# Recognition of a DUF1436 protein by a nanobody

A surface that mixes aromatic rings, charged groups and exposed backbone poses a chemical problem: a binder must cover the nonpolar parts while replacing the water it strips from the polar ones. The target here, a DUF1436 domain-containing protein from Gammaproteobacteria, presented such a surface to a nanobody.

Target sequence: MTFNKDQDYWTRCYCTNEFLLIETQSGLGMVAADNLFPPHLLPPDIDNQSIGETILQALSDSRTLTVKECETFFDFEKGKEEYAAWVAMLMEKYGYKTKKSLFKNMKNCGIHCFNGVITISPTRHEKLEGWGREKGDGIEDVILSVDSSPTEIGAGLRLALSRCKG

Starting nanobody: EVQLLESGGGEVQPGGSLRLSCAASGFTVDYKEMSWYRQAPGKQREWVSHINFNGRTIYAESVKGRFTISRDNAKNTLYLQMSSLRAEDTAVYYCARLYFFRKVLDAVWGQGTLVTVKP

Predicted starting complex, target first:
Amino acid sequence: MTFNKDQDYWTRCYCTNEFLLIETQSGLGMVAADNLFPPHLLPPDIDNQSIGETILQALSDSRTLTVKECETFFDFEKGKEEYAAWVAMLMEKYGYKTKKSLFKNMKNCGIHCFNGVITISPTRHEKLEGWGREKGDGIEDVILSVDSSPTEIGAGLRLALSRCKG
Amino acid sequence: EVQLLESGGGEVQPGGSLRLSCAASGFTVDYKEMSWYRQAPGKQREWVSHINFNGRTIYAESVKGRFTISRDNAKNTLYLQMSSLRAEDTAVYYCARLYFFRKVLDAVWGQGTLVTVKP
Repeated sequence: MTFNKDQDYWTRCYCTNEFLLIETQSGLGMVAADNLFPPHLLPPDIDNQSIGETILQALSDSRTLTVKECETFFDFEKGKEEYAAWVAMLMEKYGYKTKKSLFKNMKNCGIHCFNGVITISPTRHEKLEGWGREKGDGIEDVILSVDSSPTEIGAGLRLALSRCKG
Repeated sequence: EVQLLESGGGEVQPGGSLRLSCAASGFTVDYKEMSWYRQAPGKQREWVSHINFNGRTIYAESVKGRFTISRDNAKNTLYLQMSSLRAEDTAVYYCARLYFFRKVLDAVWGQGTLVTVKP
């Protein structure tokens, strides 16, 4: 995988007892799931090499959008429809009967690649469908070189997931 | 309780300036994904500007060069400095704290502050 040093690449991981989901995020500073690239749905106990290969592929698909493209990409009504479809797909595929059961134990880690550095950021589960961070919250990012092995990157995600709060 | 309270709206002549404030309570604005949106009568709520967790700022094309988003961590307040205002900037302006989320639409919203640019 080759990454431009002056370009940001984004992906995000969502994890429950039933799945490990990795999906590409695109944008310009502000990012969201990029529906050009379907999410990668992995078994939650999959090996670290597979996780790392998936992260690298999803990062490589990340697009830097123009300001004009962002105006359409972040459309409020379209985003609501896409989110509802994403939730419905997960509930159907993994047998969740309610949104509460899907989200209540869901972990969320952001993954960023810039200037040869991969940063995996654990989050705090702050509301049923919302995650965030606070200054001074004691949550440490996992920092890796983009030249790290897929196994090391996968282990890095596992470590970041273990640091998630809430 | 997480809350946002916008202020600073009002009537202004074309070409004028206003500074909107968004006072946050229940969380600190530092290291947060925060945006301004606006909604003109009869139109959908539209994105105006965003400041990400590390302070990078982004603007919609229609406001770029005229509006500046910033935050004051000591006052726990987000700002939108608006200049060279035009009639099409008339709207209710909303502050939002965004969560890390697949879509950026699950947010805490303020109640809004009305900006009217007189013809």

All structures were modeled, so every effect on binding is a prediction rather than a measurement. Numbering is sequential along each chain, not by an antibody scheme. Each design was built on the best so far, called the template.

## The binder loops beside target Arg12

For histidine 50 to valine, phenylalanine 100 to histidine and valine 104 to isoleucine, predicted binding was about steady. Position 50 gave up packing on target Met30, position 100 traded packing on target Arg12 for a backbone hydrogen bond, and Ile104 only grazed the surface. The template was unchanged.

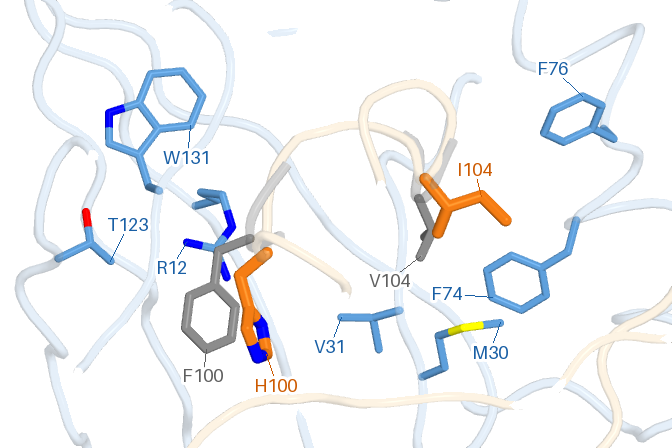
Phenylalanine 100 to histidine and valine 104 to isoleucine, with old side chains gray, new ones orange, and target residues including Arg12, Met30 and Phe76 blue. Throughout, dashed lines are the polar contacts of just the one model drawn; some don't hold up in repeat predictions, and the text doesn't count them.

Carrying asparagine 52 to tyrosine, isoleucine 58 to valine and phenylalanine 100 to aspartate, the binder was predicted to bind better than the template. Asp100 replaced packing on target Arg12 with a salt bridge and hydrogen-bonded to target Tyr14 and Asn108. Tyr52 reached target Trp10, while the shorter Val58 lost target Leu28. The swaps went forward together.

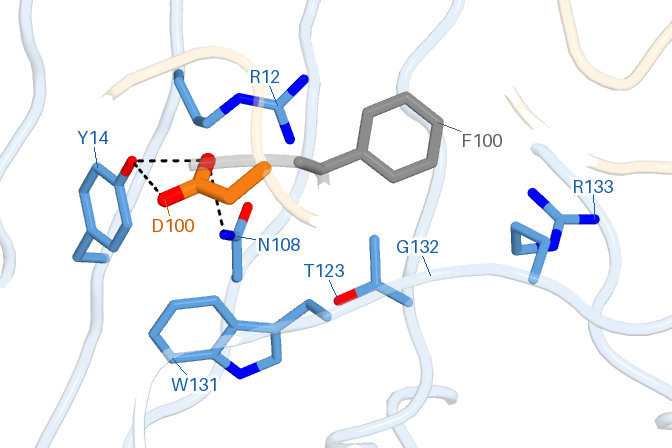
Phenylalanine 100 to aspartate, near target Arg12, Tyr14 and Asn108.

In the models, phenylalanine 101 to isoleucine with arginine 102 to tyrosine appeared to compromise binding. Ile101 lost the ring's packing on target Arg12 and Met30, and neutral Tyr102 could not keep the salt bridge to target Glu23.

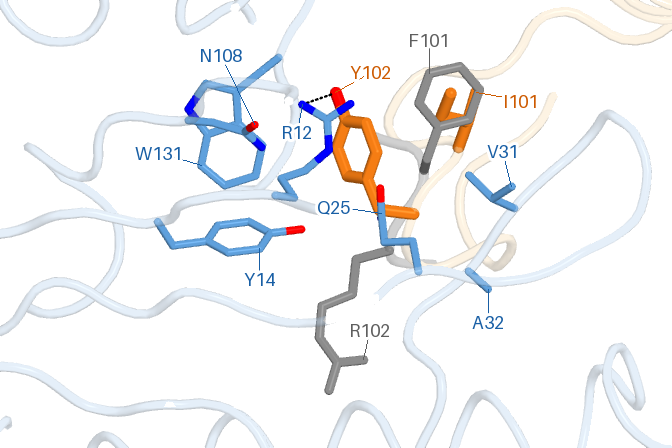
Arginine 102 to tyrosine and phenylalanine 101 to isoleucine, near target Arg12, Tyr14 and Gln25.

Aspartate 100 to phenylalanine with phenylalanine 101 to isoleucine produced tighter predicted binding than the template. Phe100 surrendered the salt bridge but lay against target Arg12, Thr123 and Trp131 through Arg133, while Ile101 made only light contact. Both swaps were kept, and the tolerance of Ile101 here suggested that the preceding loss arose at position 102.

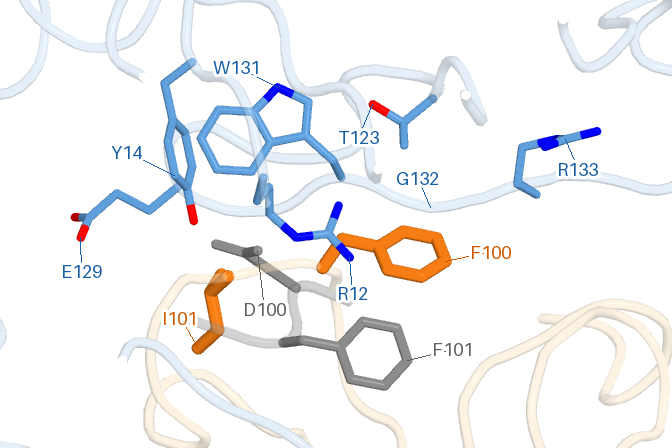
Aspartate 100 to phenylalanine and phenylalanine 101 to isoleucine, near target Arg12, Thr123 and Trp131.

For tyrosine 99 to threonine, phenylalanine 100 to glutamate and arginine 102 to tryptophan, predicted binding was far lower. The pose shifted, Thr99 lost the tyrosine's packing around target Lys127 and Trp131, and Trp102 sat loosely without the bridge to target Glu23. Glu100 paired with target Arg12, apparently too little to compensate.

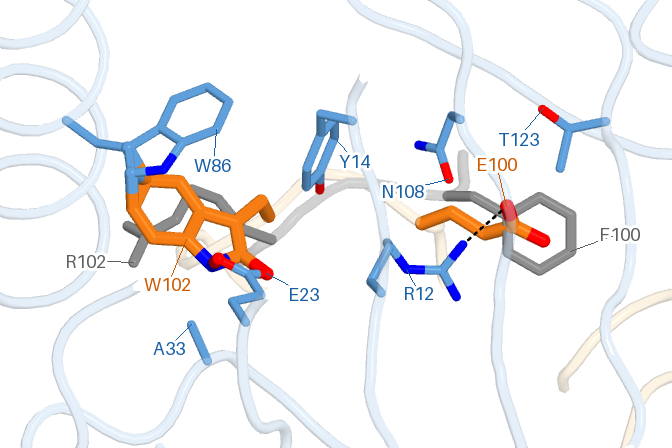
Arginine 102 to tryptophan and phenylalanine 100 to glutamate, near target Arg12, Glu23 and Trp86.

## The target's Glu134 loop and Glu23 pocket

Carrying threonine 28 to serine, lysine 32 to histidine and tyrosine 52 to asparagine, the binder was expected to bind better than the template. Ser28 hydrogen-bonded to target Glu134, which threonine had only brushed, and His32 replaced a salt bridge to that glutamate with a hydrogen bond. Asn52 kept the bond to the backbone of target Gly29. The pose also shifted, and no single swap could be credited. This became the template.

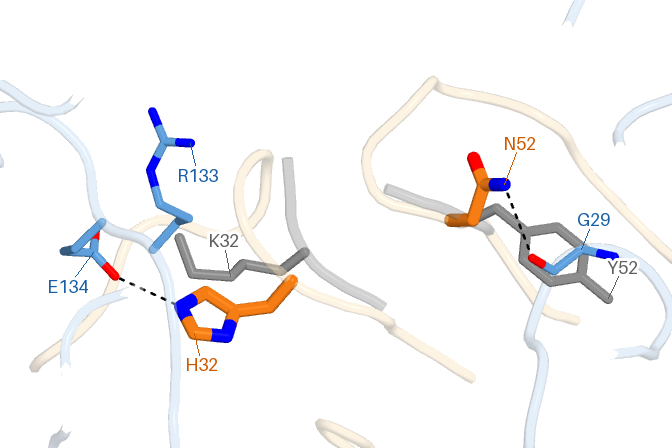
Tyrosine 52 to asparagine and lysine 32 to histidine, near target Gly29 and Glu134, with the old binder laid onto the new pose.

In the models, histidine 32 to isoleucine with arginine 102 to threonine appeared to compromise binding severely. The binder moved, and its positions 28 and 32 lost their hydrogen bonds to target Glu134. Thr102 hydrogen-bonded to target Glu23, but a neutral hydroxyl was probably a poor substitute for arginine's charge.

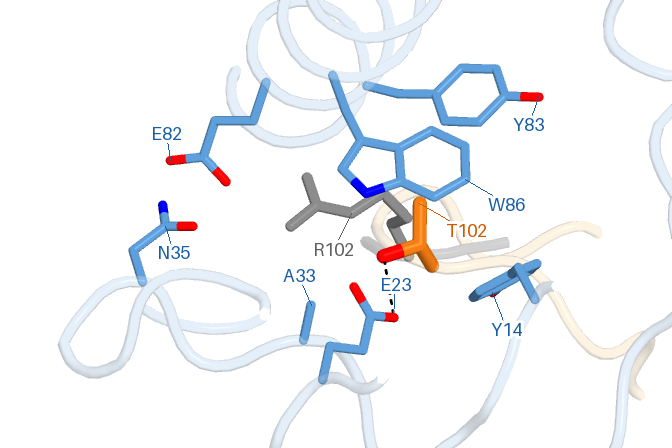
Arginine 102 to threonine, near target Glu23, Tyr83 and Trp86.

## Aromatic contacts around CDR1 and CDR3

Tyrosine 31 to phenylalanine, valine 58 to leucine and phenylalanine 100 to tyrosine produced far looser predicted binding than the template. In the template's shifted pose, binder Phe100 lay among target Met30, Ala32, Phe74 and Phe76. Tyr100 lost the last of these, whereas positions 31 and 58 kept their packing. A hydroxyl may have suited this nonpolar patch poorly, though the modest contact changes did not explain so large a loss.

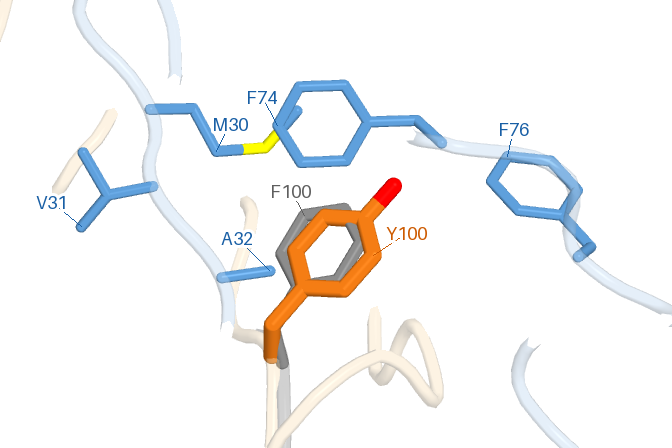
Phenylalanine 100 to tyrosine, near target Met30, Phe74 and Phe76.

For tyrosine 31 to asparagine with isoleucine 101 to tryptophan, computed binding was far lower. Asn31 covered less of the target's Arg133 to Lys135 stretch, and binder Ser28 and His32 lost their hydrogen bonds there. Trp101 kept target Trp131 but left target Tyr83 and Glu129, perhaps being too bulky for isoleucine's place.

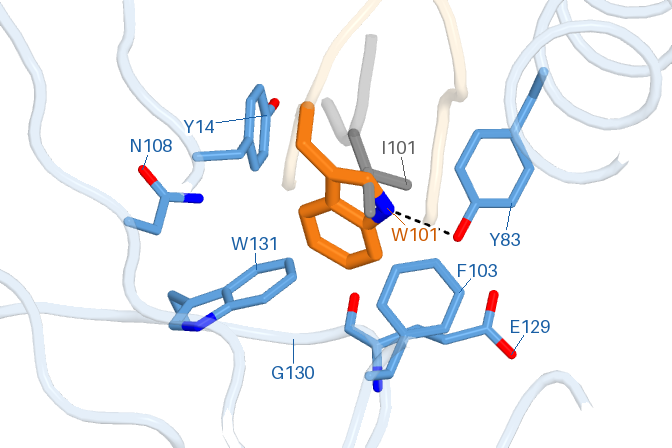
Isoleucine 101 to tryptophan, near target Tyr83, Glu129 and Trp131.

Carrying tyrosine 31 to glutamate, tyrosine 99 to histidine and arginine 102 to phenylalanine, the binder was predicted to bind far worse than the template. Glu31 brought a like charge near target Asp137, and binder Ser28 and His32 again released target Glu134. His99 retained the bond to the backbone of target Trp131. Phe102 packed in arginine's pocket but lacked its polar links to target Glu23 and Asn35.

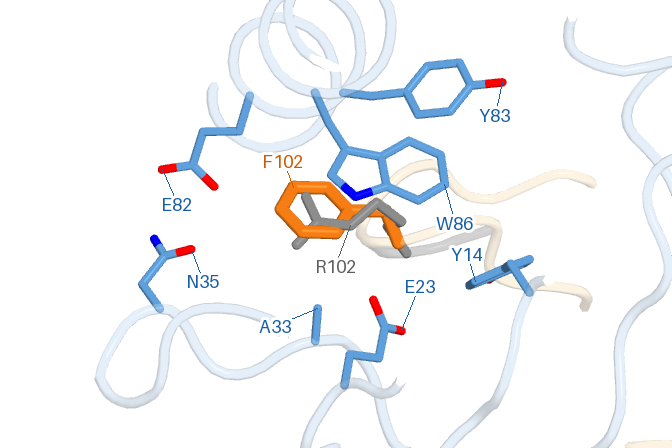
Arginine 102 to phenylalanine, near target Glu23, Asn35 and Trp86.

By computation, tyrosine 99 to aspartate with arginine 102 to phenylalanine appeared to weaken binding. Asp99 lost hold of target Gly130 and Trp131. Phe102 again lay against target Tyr83 and Trp86 without a salt bridge, suggesting that filling the pocket was insufficient, although either swap could have caused the loss.

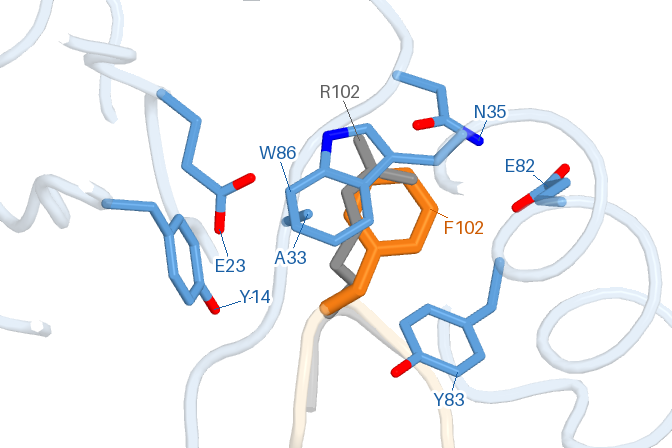
Arginine 102 to phenylalanine, near target Glu23, Ala33 and Tyr83.

Asparagine 52 to tyrosine with isoleucine 101 to tryptophan produced much looser modeled binding than the template. The pose shifted, taking Trp101 from target Tyr83 toward target Arg12 and Thr123. Tyr52 exchanged its hydrogen bond for packing on target Trp10, while binder His50, Phe53 and Val58 lost packing. Tyr52 had been tolerated in an earlier pose, so the tryptophan was the likelier cause.

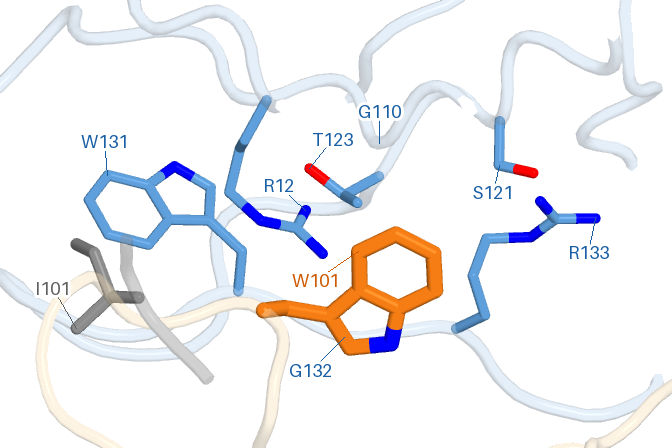
Isoleucine 101 to tryptophan, near target Arg12, Thr123 and Trp131, with the old binder laid onto the new pose.

For phenylalanine 27 to valine, tyrosine 59 to proline and leucine 105 to isoleucine, predicted binding was far lower. Ile105, branched nearer the backbone, lost leucine's contact with target Phe76. The other positions had scarcely met the target, so any harm there was probably indirect, through the shape of the binder's loops.

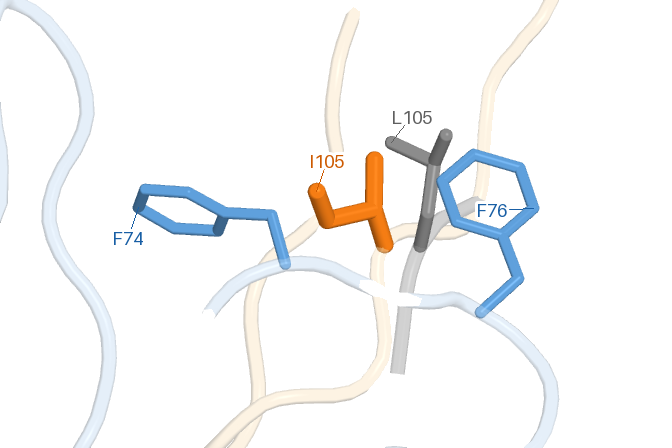
Leucine 105 to isoleucine, near target Phe74 and Phe76.

## From target Trp10 to the Tyr83 helix

Carrying glutamate 33 to aspartate and asparagine 54 to leucine, the binder was predicted to bind better than the template. Leu54 settled against target Trp10, which asparagine had merely skimmed, while Asp33 withdrew from light contact with target Gly29 and Met30. Covering the indole with a nonpolar side chain plausibly helped, but the swaps were not separated. Both entered the template.

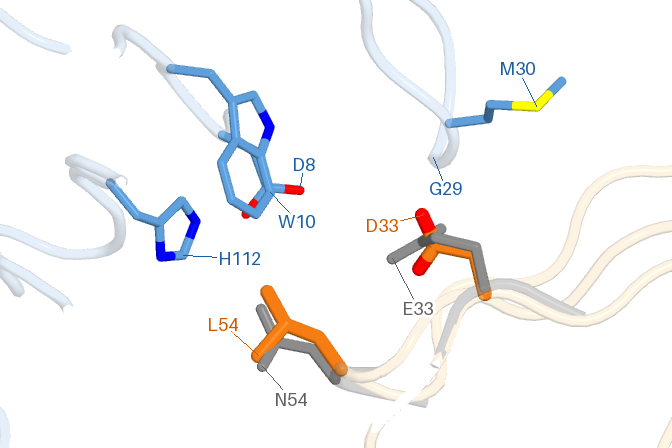
Asparagine 54 to leucine and glutamate 33 to aspartate, near target Trp10, Gly29 and Met30.

In the models, histidine 32 to arginine, arginine 102 to tyrosine and lysine 103 to asparagine appeared to compromise binding greatly. Arg32 formed a salt bridge with target Glu134, but binder Ser28 and Tyr31 lost their contacts with it. Tyr102 forfeited the bridge to target Glu23, and Asn103 left target Phe73 for Gly79 and Glu82.

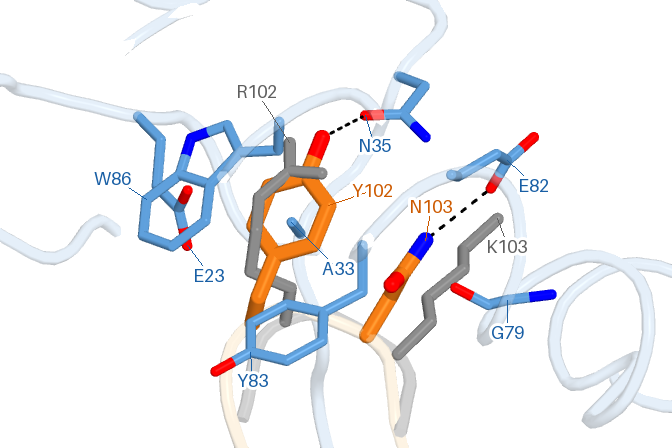
Arginine 102 to tyrosine and lysine 103 to asparagine, near target Glu23, Gly79 and Glu82.

Leucine 98 to valine with valine 104 to methionine produced predicted binding roughly equivalent to the template's. Val98 rested more firmly on target Met30, and Met104 covered target Lys80 and Tyr83 as valine had. Neither swap was kept.

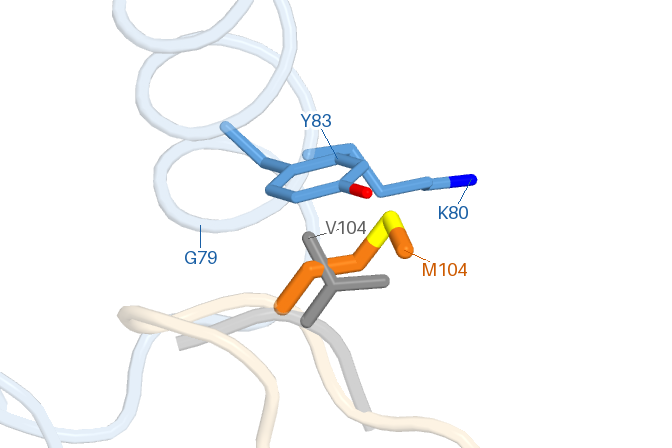
Valine 104 to methionine, near target Lys80 and Tyr83.

## The interface as a whole

The best design differed from the start by Ser28, His32, Asp33, Leu54, Val58 and Ile101. It was predicted to bind far better, with a confidently modeled interface.

Final nanobody: EVQLLESGGGEVQPGGSLRLSCAASGFSVDYHDMSWYRQAPGKQREWVSHINFLGRTVYAESVKGRFTISRDNAKNTLYLQMSSLRAEDTAVYYCARLYFIRKVLDAVWGQGTLVTVKP

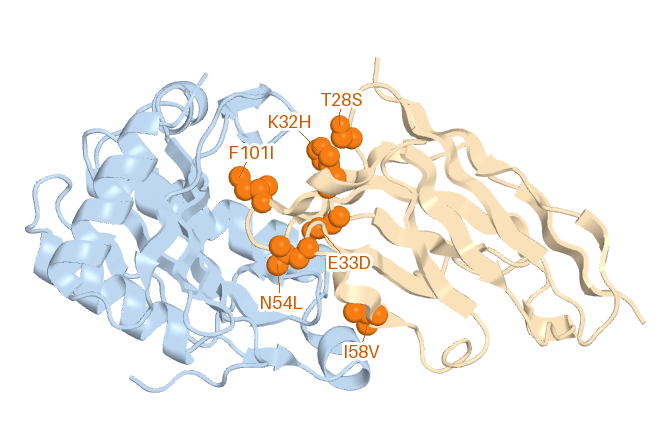
The final complex, with the target pale blue, the binder pale orange and side chains that differ from the start as orange spheres.

The predictions favored a CDR3 built around Arg102, whose charge paired with target Glu23 while it packed against target Ala33, Tyr83 and Trp86. Every design that replaced it fared worse, though always alongside other swaps. Around it, they favored Tyr99 against target Trp131 and nonpolar side chains nearby: Phe100 and Leu105 at target Phe76, and Ile101 and Val104 at target Tyr83.

Elsewhere, the models favored hydrogen-bonding side chains at binder positions 28 and 32 for target Glu134, with Tyr31 packed alongside. In CDR2, they favored Asn52 at the backbone of target Gly29 and nonpolar cover for target Trp10 from Phe53 and Leu54. Salt bridges from binder Arg56 to target Asp8 and binder Asp106 to target Lys127 completed the site. Within the limits of grouped swaps, the predictions argued against a neutral residue at 102, tryptophan at 101, tyrosine at 100, and replacing Tyr31 or Tyr99.